# Designing a minibinder for a sensor histidine kinase

The target is a PAS/PAC sensor hybrid histidine kinase from Burkholderiaceae, possibly just one domain of it.

Target sequence: MNTTAEASGGAAPCHRILLVDDSVDAALALSMLLEALGHQVRTEHDGPRALASIDDFKPDVVVLDIGLPGMSGFDVAREMRKREATRDALLLALTGWGSDADRQSALDAGFDHHLTKPISIADLEVVLARPRA

Starting binder: MKTIEELAKEFNEEFRKDMEELEKQLDPTDPEEFYKTALRIYATTFFKFMQELDEIVKDEEEKKEKRKIFKKYRKNFEEGKEELKKIENQ

Computed backbone of the complex, before any changes:
């Protein structure tokens, strides 16, 4: 197991972020922050629209609220792992509860990290600064 | 428990203090970096504010007030982005 990461430079990467949250206000507030941090952001408010957007937008990061109505955030993540456009994307789960069960369910669905609301901006920046494997 | 008004005052004061500190660091030959940082401070403060509002807002009247606050902050952010574009295109 090689845990040594090679940092390729000093600058934080600029990401193409697909943000999926059924709360329009929450999605826009987070998108404003992510844009101000230098990222390119697209928002969608349900699973089917998020999945319809990936071939056009080609996100390298997906921030996905687990509590989506209808198609669950877990099902969206599983589908994204099957699609070439997002198979290797960084998938971040947003949850309202920080239970160990929620964390394990997110990992089982294919998420790389999980963030508990209210979101720590520092934690978000750390996750987004990591190089992709 | 804080009211919406009390919370708004706290975050407006936080923003004011952060902007004062940024102004002490102002480089008059690099206004682009100043405005980029100002937008980042604004979006950060607003994001924190909205997350705390979500925890205290319960009824429909409070939700309407939250949406009015959100629209004001969004408008200000978009105006700031337009100003930055003008500076970048100088």
């Amino acid at each position: 197991m090689n845990t040594t990461a090679e940092a390729s430079g000093g600058a934080a990467p600029c990401h193409r972020i697909l943000l999926v949250d059924d709360s329009v206000d929450a999605a826009l507030a987070l998108s404003m922050l992510l844009e101000a941090l230098g990222h390119q952001v697209r928002t969608e408010h349900d699973g089917p629209r998020a999945l319809a957007s990936i071939d056009d937008f080609k996100p390298d990061v997906v921030v996905l609220d687990i509590g989506l109505p209808g198609m669950s955030g877990f099902d969206v993540a599983r589908e994204m792992r099957k699609r070439e456009a997002t198979r290797d994307a960084l998938l971040l789960a947003l949850t309202g509860w920080g239970s160990d069960a929620d964390r394990q369910s997110a990992l089982d669905a294919g998420f790389d990290h999980h963030l508990t609301k209210p979101i720590s901006i520092a934690d978000l920046e750390v996750v987004l600064a990591r190089p992709r494997a | 428990m804080k009211t919406i008004e009390e919370l708004a005052k706290e975050f407006n004061e936080e923003f004011r203090k952060d902007m004062e500190e940024l102004e002490k660091q102002l480089d008059p030959t690099d206004p682009e970096e100043f405005y980029k940082t100002a937008l980042r401070i604004y979006a950060t403060t607003f994001f924190k504010f909205m997350q705390e509002l979500d925890e205290i807002v319960k009824d429909e009247e409070e939700k309407k007030e939250k949406r009015k606050i959100f629209k004001k902050y969004r408008k200000n952010f978009e105006e700031g982005k337009e100003e930055l574009k003008k500076i970048e295109n100088q």

All structures and binding changes here are computed predictions, unconfirmed by measurement.

## The central helix and its neighbors

Problem: What follows from changing binder leucine 39 to lysine, methionine 50 to aspartate and glutamine 51 to histidine, all in helix 2?

Solution: Predicted binding is much weaker, with no reliable pose. Originally, Leu39 grazes the target's Ala36, Met50 rests on its Ala29, and Gln51 meets its Pro118 and hydrogen-bonds to its Ile119 backbone. Losing that bond or adding charges near nonpolar surface could be responsible.

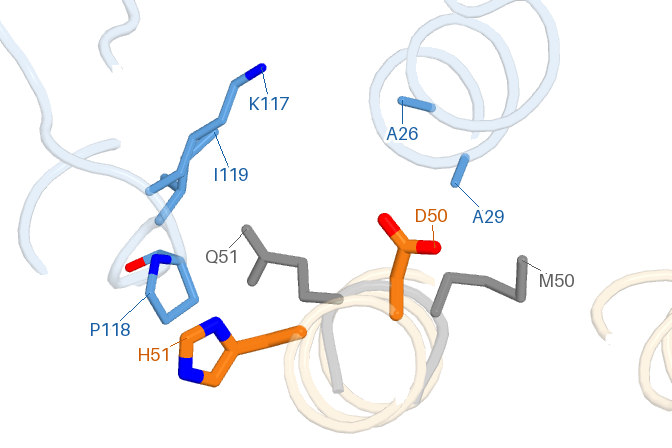
Glutamine 51 to histidine and methionine 50 to aspartate, overlaid on the earlier pose near target Ala29, Pro118 and Ile119, with old side chains gray, new ones orange and target residues blue. Dashes in these pictures mark polar contacts in a single prediction; a bond that most other predictions lack is treated as absent in the text.

Problem: How does the starting binder respond to threonine 44 to tyrosine, phenylalanine 47 to valine and phenylalanine 77 to arginine?

Solution: The variant is computed to be highly unfavorable and cannot be placed confidently. Thr44 originally touches target Ile121, Phe47 spans target Ala29, Leu30, Leu33, Ile119 and Ile121, and Phe77 covers target Met32 and Ala36. Removing both rings probably sacrifices much hydrophobic packing.

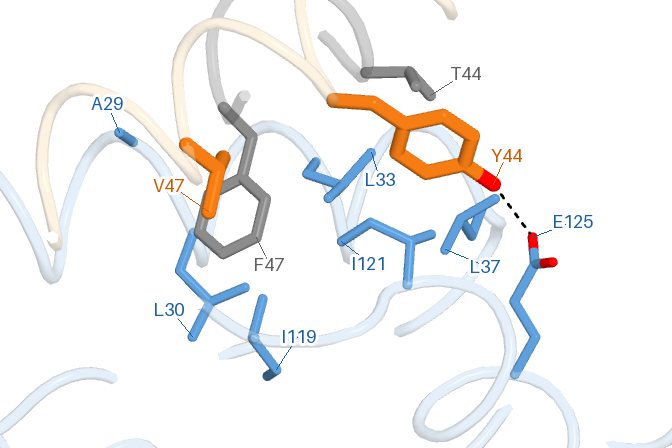
Phenylalanine 47 to valine and threonine 44 to tyrosine, near target Leu33, Ile119 and Ile121.

Problem: What about arginine 40 to tyrosine with methionine 50 to isoleucine?

Solution: Predicted binding is reduced. Tyr40 keeps the contact with target Leu37, adds Leu33 and hydrogen-bonds to Glu125, while Ile50 still meets target Ala29. The added contacts leave the decline unexplained.

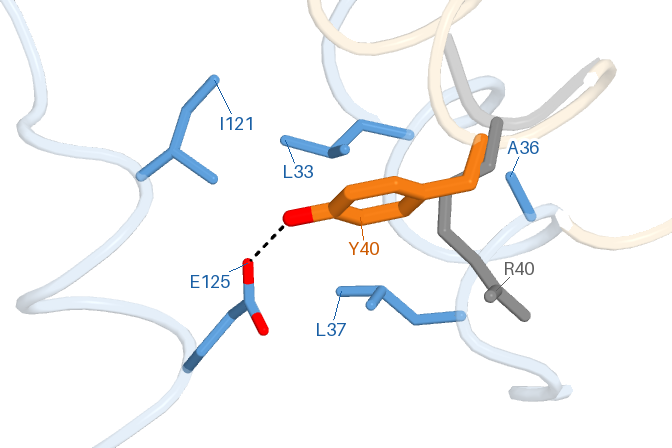
Arginine 40 to tyrosine, near target Leu33, Leu37 and Glu125.

Problem: Does lysine 68 to glutamate, in helix 3, matter?

Solution: It is predicted to be neutral. Neither side chain steadily contacts the target, which probably explains why the charge reversal is tolerated.

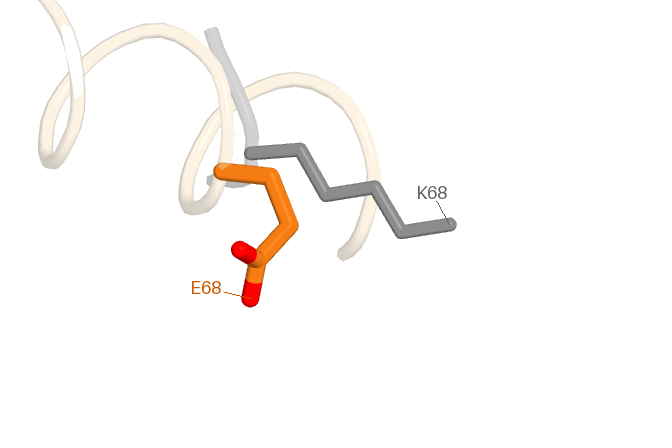
Lysine 68 to glutamate, with no target residue close enough to show.

## Around the target's Asp25 and Met32

Problem: What is the effect of methionine 50 to glutamate with phenylalanine 70 to leucine?

Solution: Predicted binding is stronger, and this becomes the best design so far. Glu50 extends beyond target Ala29 to Asp25 and Ala26, hydrogen-bonding to the Ala26 backbone. Leu70 keeps target Asp25 but gives up Leu28 and Ala29, and binder Ala43 gains target Met32. Glutamate may reach a bond that the shorter aspartate cannot, though neither substitution is tested alone.

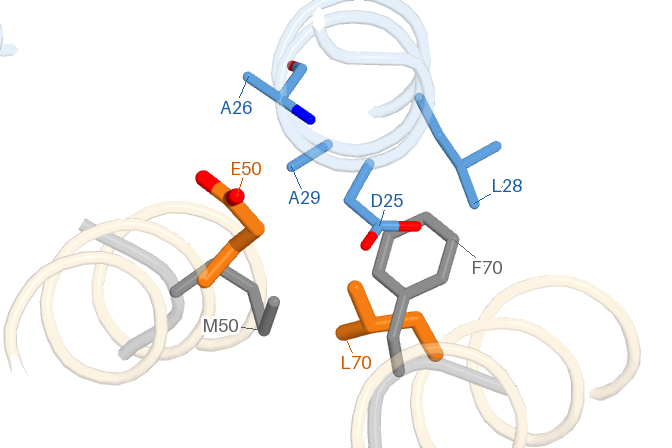
Methionine 50 to glutamate and phenylalanine 70 to leucine, near target Asp25, Ala26, Leu28 and Ala29.

Problem: Building on that design, what do tyrosine 42 to phenylalanine, phenylalanine 46 to leucine and leucine 70 to methionine do?

Solution: Together they are predicted to be beneficial, and all three are carried forward. Position 42 lets go of target Met32, Leu46 keeps Met32 but loses Ala29, and Met70 stays against target Asp25. Binder Ala43 gains target Leu33, and binder Arg67 forms a salt bridge with target Asp25. Trimming bulk may let the helices settle better.

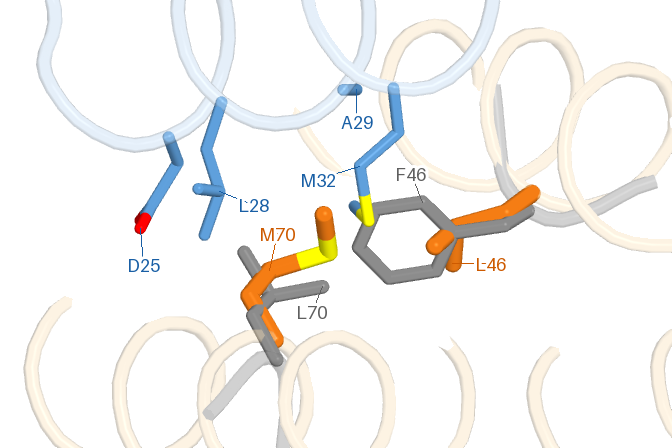
Leucine 70 to methionine and phenylalanine 46 to leucine, near target Asp25 and Met32.

## The rim and outer surface

Problem: How does the best design so far fare with glutamate 55 to aspartate and glutamate 88 to arginine?

Solution: Predicted binding is unchanged, so neither is kept. The shorter Asp55 loses only a glancing contact with target Pro118, and position 88 has no steady partner either way.

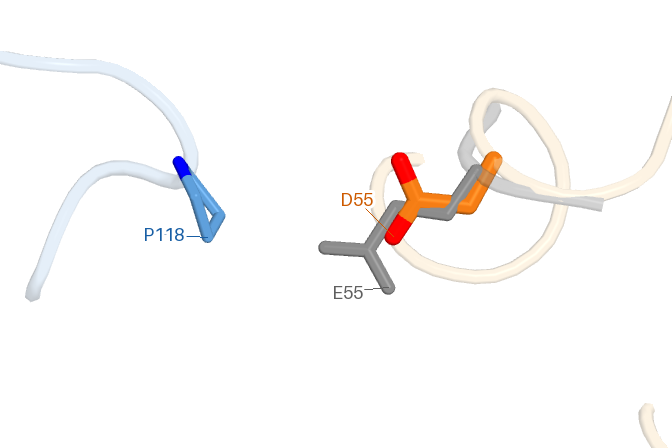
Glutamate 55 to aspartate, beside target Pro118.

Problem: What does threonine 44 to isoleucine do alone?

Solution: This substitution is predicted to be neutral and is set aside. Both branched side chains lie against target Ile121, suggesting the hydroxyl is dispensable. Binder Ala43 loses target Leu33 at no evident net cost.

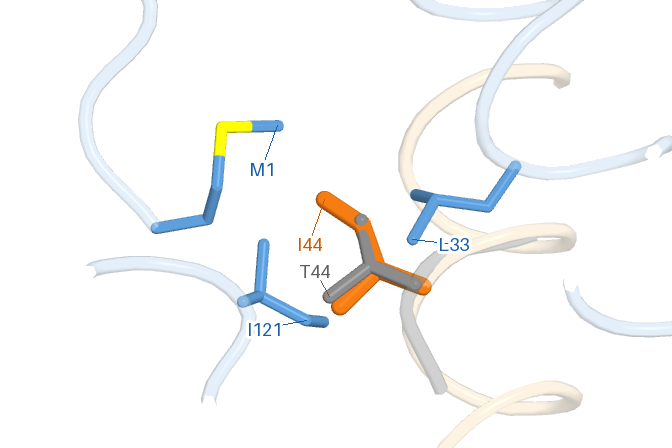
Threonine 44 to isoleucine, near target Leu33 and Ile121.

Problem: What results from lysine 66 to alanine, leucine 84 to arginine and glutamate 88 to aspartate, all in helix 3?

Solution: Predicted binding is sharply reduced. Ala66 loses lysine's contact with target Asp25, although binder Phe42 gains target Met32. Positions 84 and 88 have no steady target contact before or after. Removing a positive charge near Asp25 may hurt, but Arg84 could also disturb the binder's fold.

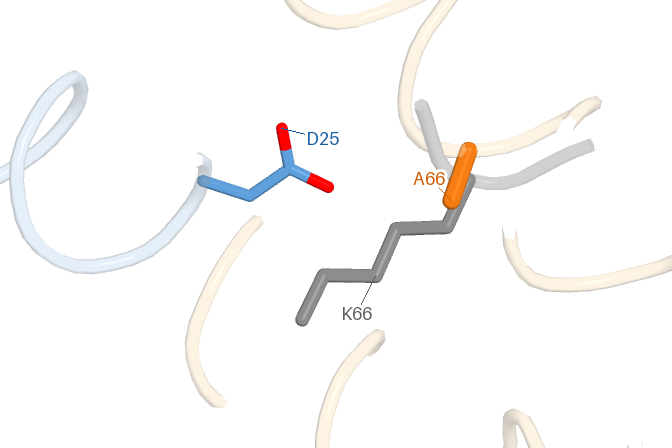
Lysine 66 to alanine, beside target Asp25.

Problem: What of glutamate 14 to asparagine and glutamine 25 to glutamate in the binder's helix 1, plus glutamate 88 to leucine?

Solution: The combination leaves predicted binding unchanged and is not adopted. None of these positions, old or new, consistently touches the target.

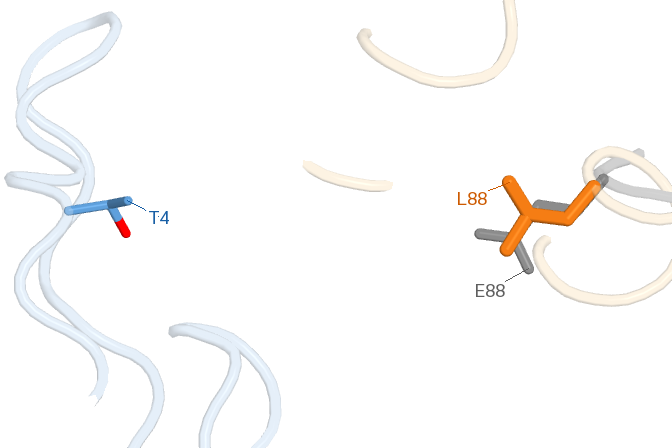
Glutamate 88 to leucine, near target Thr4.

## Along the target helix from Asp25 to Ala36

Problem: How do lysine 36 to phenylalanine, arginine 67 to glutamate and phenylalanine 77 to leucine affect the binder?

Solution: They are predicted to be strongly deleterious, and the pose becomes uncertain. Binder Lys36 has no steady contact to lose. Glu67, however, replaces the salt-bridge partner of target Asp25 with a like charge, and Leu77 removes the ring covering target Met32 and Ala36. Either could contribute.

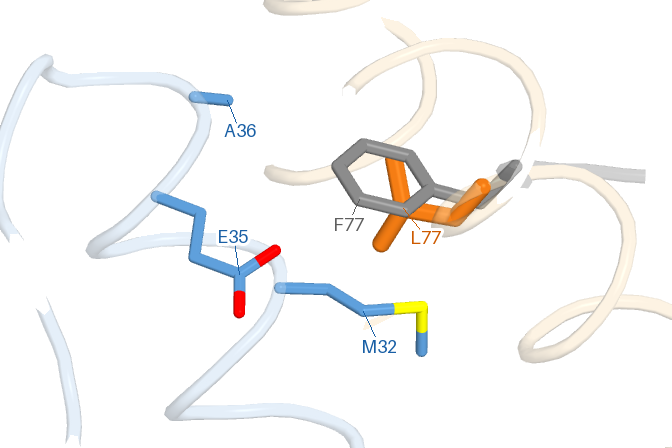
Phenylalanine 77 to leucine, overlaid on the earlier pose near target Met32, Glu35 and Ala36.

Problem: What happens with leucine 46 to tryptophan, glutamate 50 to phenylalanine and arginine 74 to tryptophan?

Solution: Predicted binding is weaker. The rings keep their predecessors' target neighbors: Met32 for Trp46; Asp25, Ala26 and Ala29 for Phe50; Leu28 and Met32 for Trp74. Binder Lys66 even gains a salt bridge to target Asp25, and Met70 reaches target Leu28. Crowding, or phenylalanine's lack of a hydrogen-bonding group, might outweigh these gains.

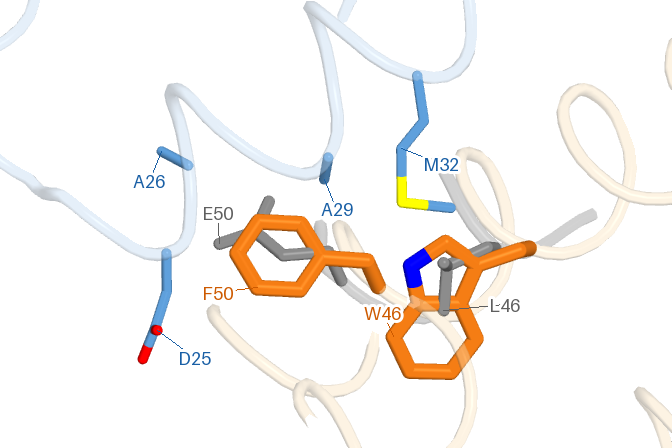
Glutamate 50 to phenylalanine and leucine 46 to tryptophan, near target Ala26, Ala29 and Met32.

Problem: And arginine 74 to lysine alone?

Solution: Predicted binding is improved, making this the best design so far. Lys74 retains the positive charge and the contact with target Leu28, but no longer touches Met32. A slimmer side chain may fit more comfortably, though the contacts do not establish why.

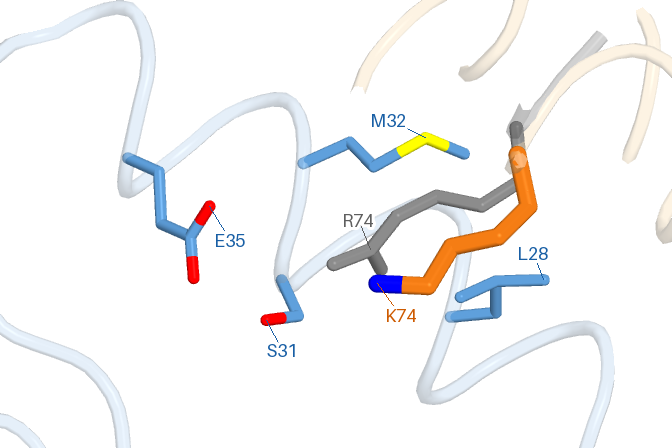
Arginine 74 to lysine, near target Leu28 and Met32.

Problem: With Lys74 in place, what do leucine 46 to tyrosine and lysine 66 to arginine bring?

Solution: The pair is computed to be very unfavorable. Tyr46 adds target Ala29 to Met32, Arg66 forms a salt bridge with target Asp25, and binder Phe42 gains Met32. However, Glu50 loses its bond to the target's Ala26 backbone, and Met70 loses target Ala29. The larger side chains may push these neighbors out of position.

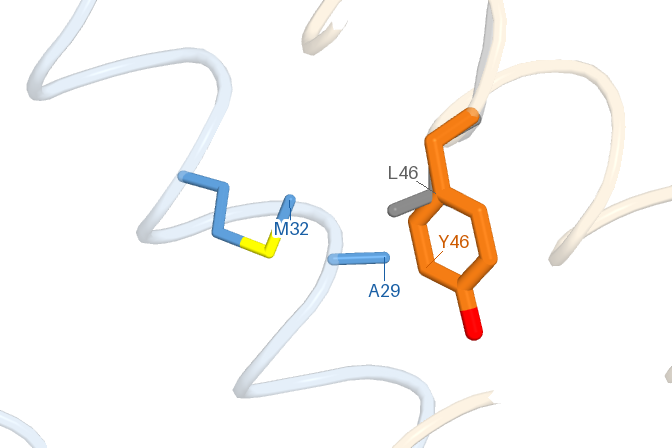
Leucine 46 to tyrosine, beside target Ala29 and Met32.

Problem: What follows from leucine 46 to alanine, lysine 66 to glutamine and phenylalanine 77 to arginine?

Solution: Predicted binding is far weaker, and no dependable pose emerges. Leu46 and Phe77 both cover target Met32 beforehand, while Lys66 lies against target Asp25. The variant probably strips away both nonpolar cover and a helpful charge.

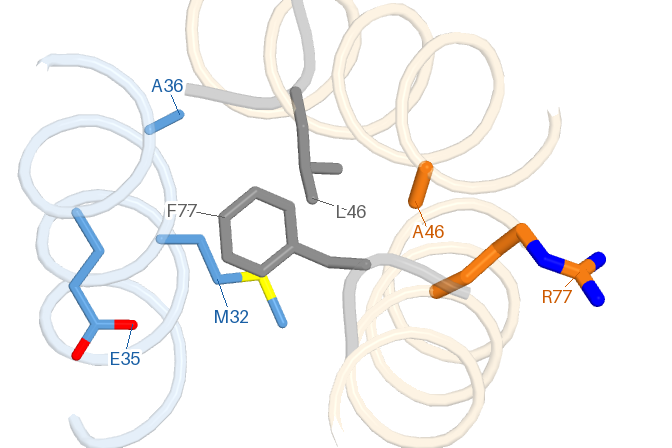
Phenylalanine 77 to arginine and leucine 46 to alanine, near target Met32, Glu35 and Ala36.

## The hydrophobic patch and its borders

Problem: Do threonine 37 to lysine and glutamate 62 to glutamine alter the binder's prospects?

Solution: They are predicted to be neutral and are not retained. Neither position engages the target steadily, before or after.

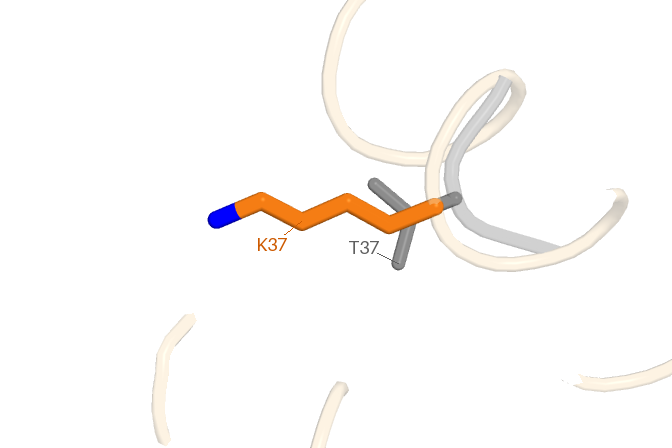
Threonine 37 to lysine, with no target residue in range.

Problem: What is the outcome of phenylalanine 47 to isoleucine with phenylalanine 77 to tryptophan?

Solution: The variant is predicted to be deleterious. Ile47 keeps most of the patch but misses target Ile119. Trp77 still covers target Met32 and Ala36 and hydrogen-bonds to Glu35. Elsewhere, binder Lys48 loses target Ile121, Gln51 loses packing against target Ile119, and Glu50 loses its backbone bond. Staying hydrophobic seems insufficient without the matching shape.

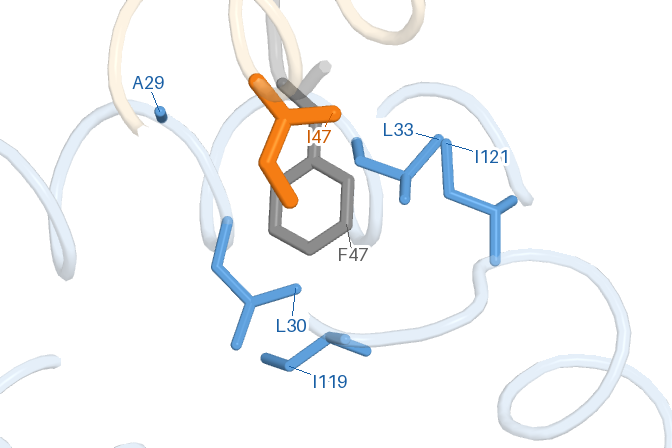
Phenylalanine 47 to isoleucine, among target Leu30, Leu33, Ile119 and Ile121.

Problem: How does arginine 40 to leucine fare?

Solution: Predicted binding is unchanged, and Arg40 stays. Leu40 keeps target Leu37 and adds Ala36, while binder Met70 loses target Ala29 and Phe77 loses target Glu35. Arginine's charge appears unnecessary here.

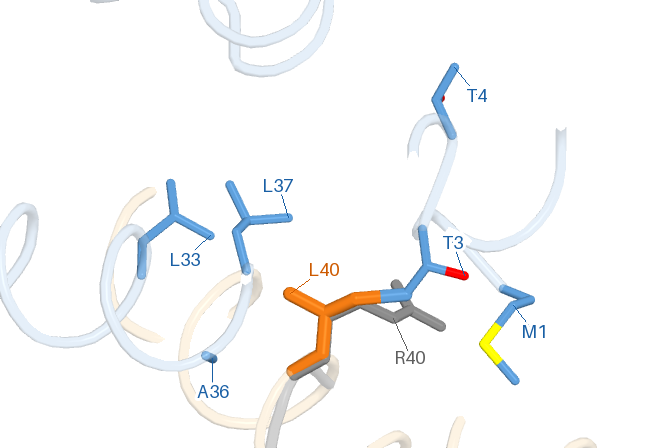
Arginine 40 to leucine, near target Ala36 and Leu37.

Problem: What about arginine 40 to asparagine with phenylalanine 77 to valine?

Solution: Predicted binding is greatly reduced, and the binder shifts. Asn40 trades target Leu37 for Ala36, and Val77 retains only target Met32. Binder Ala43 and Thr44 lose target Leu33 and Ile121, respectively, and Glu50 loses its backbone bond. The shorter side chains may no longer brace this edge.

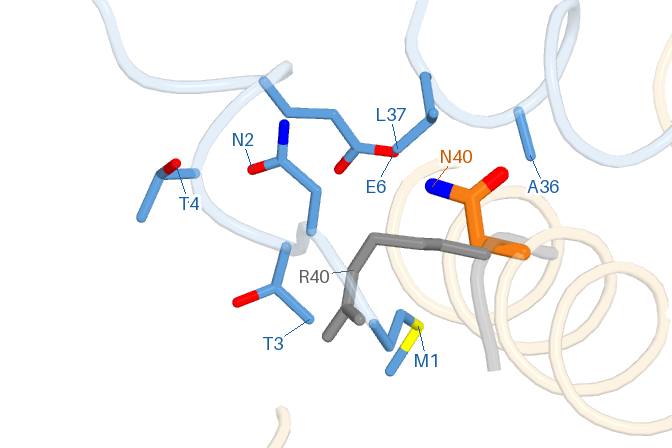
Arginine 40 to asparagine, near target Ala36 and Leu37.

## What the target wants

The best design overall carries tyrosine 42 to phenylalanine, phenylalanine 46 to leucine, methionine 50 to glutamate, phenylalanine 70 to methionine and arginine 74 to lysine. Its predicted binding is much stronger than the starting binder's, with a confidently modelled interface.

Final sequence: MKTIEELAKEFNEEFRKDMEELEKQLDPTDPEEFYKTALRIFATTLFKFEQELDEIVKDEEEKKEKRKIMKKYKKNFEEGKEELKKIENQ

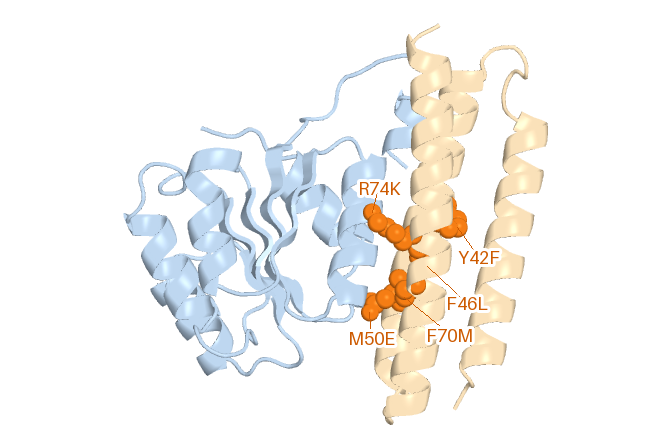
The final complex, with the target pale blue, the binder pale orange and side chains that differ from the start as orange spheres.

The predictions favor two aromatic anchors: binder Phe47 in the target's hydrophobic patch around Leu33, Ile119 and Ile121, and binder Phe77 over target Met32 and Ala36. Every variant replacing either fares worse, though always with other substitutions present. Beside the anchors, they favor a medium-sized nonpolar Leu46, a flexible Met70 and a slim Lys74, the only gain traced to one substitution.

The preferred polar pattern has binder Glu50 and Gln51 bonding to the target's backbone at Ala26 and Ile119, Lys66 and Arg67 beside target Asp25, and Lys81 paired with target Glu35. Position 40 tolerates leucine, position 44 tolerates isoleucine, and surface changes away from the target mostly matter little.

The predictions argue against reshaping the anchors, putting tyrosine, tryptophan or alanine at 46, or removing positive charge near target Asp25. They also discourage adding bulk merely to make more contacts, especially when existing backbone hydrogen bonds are lost.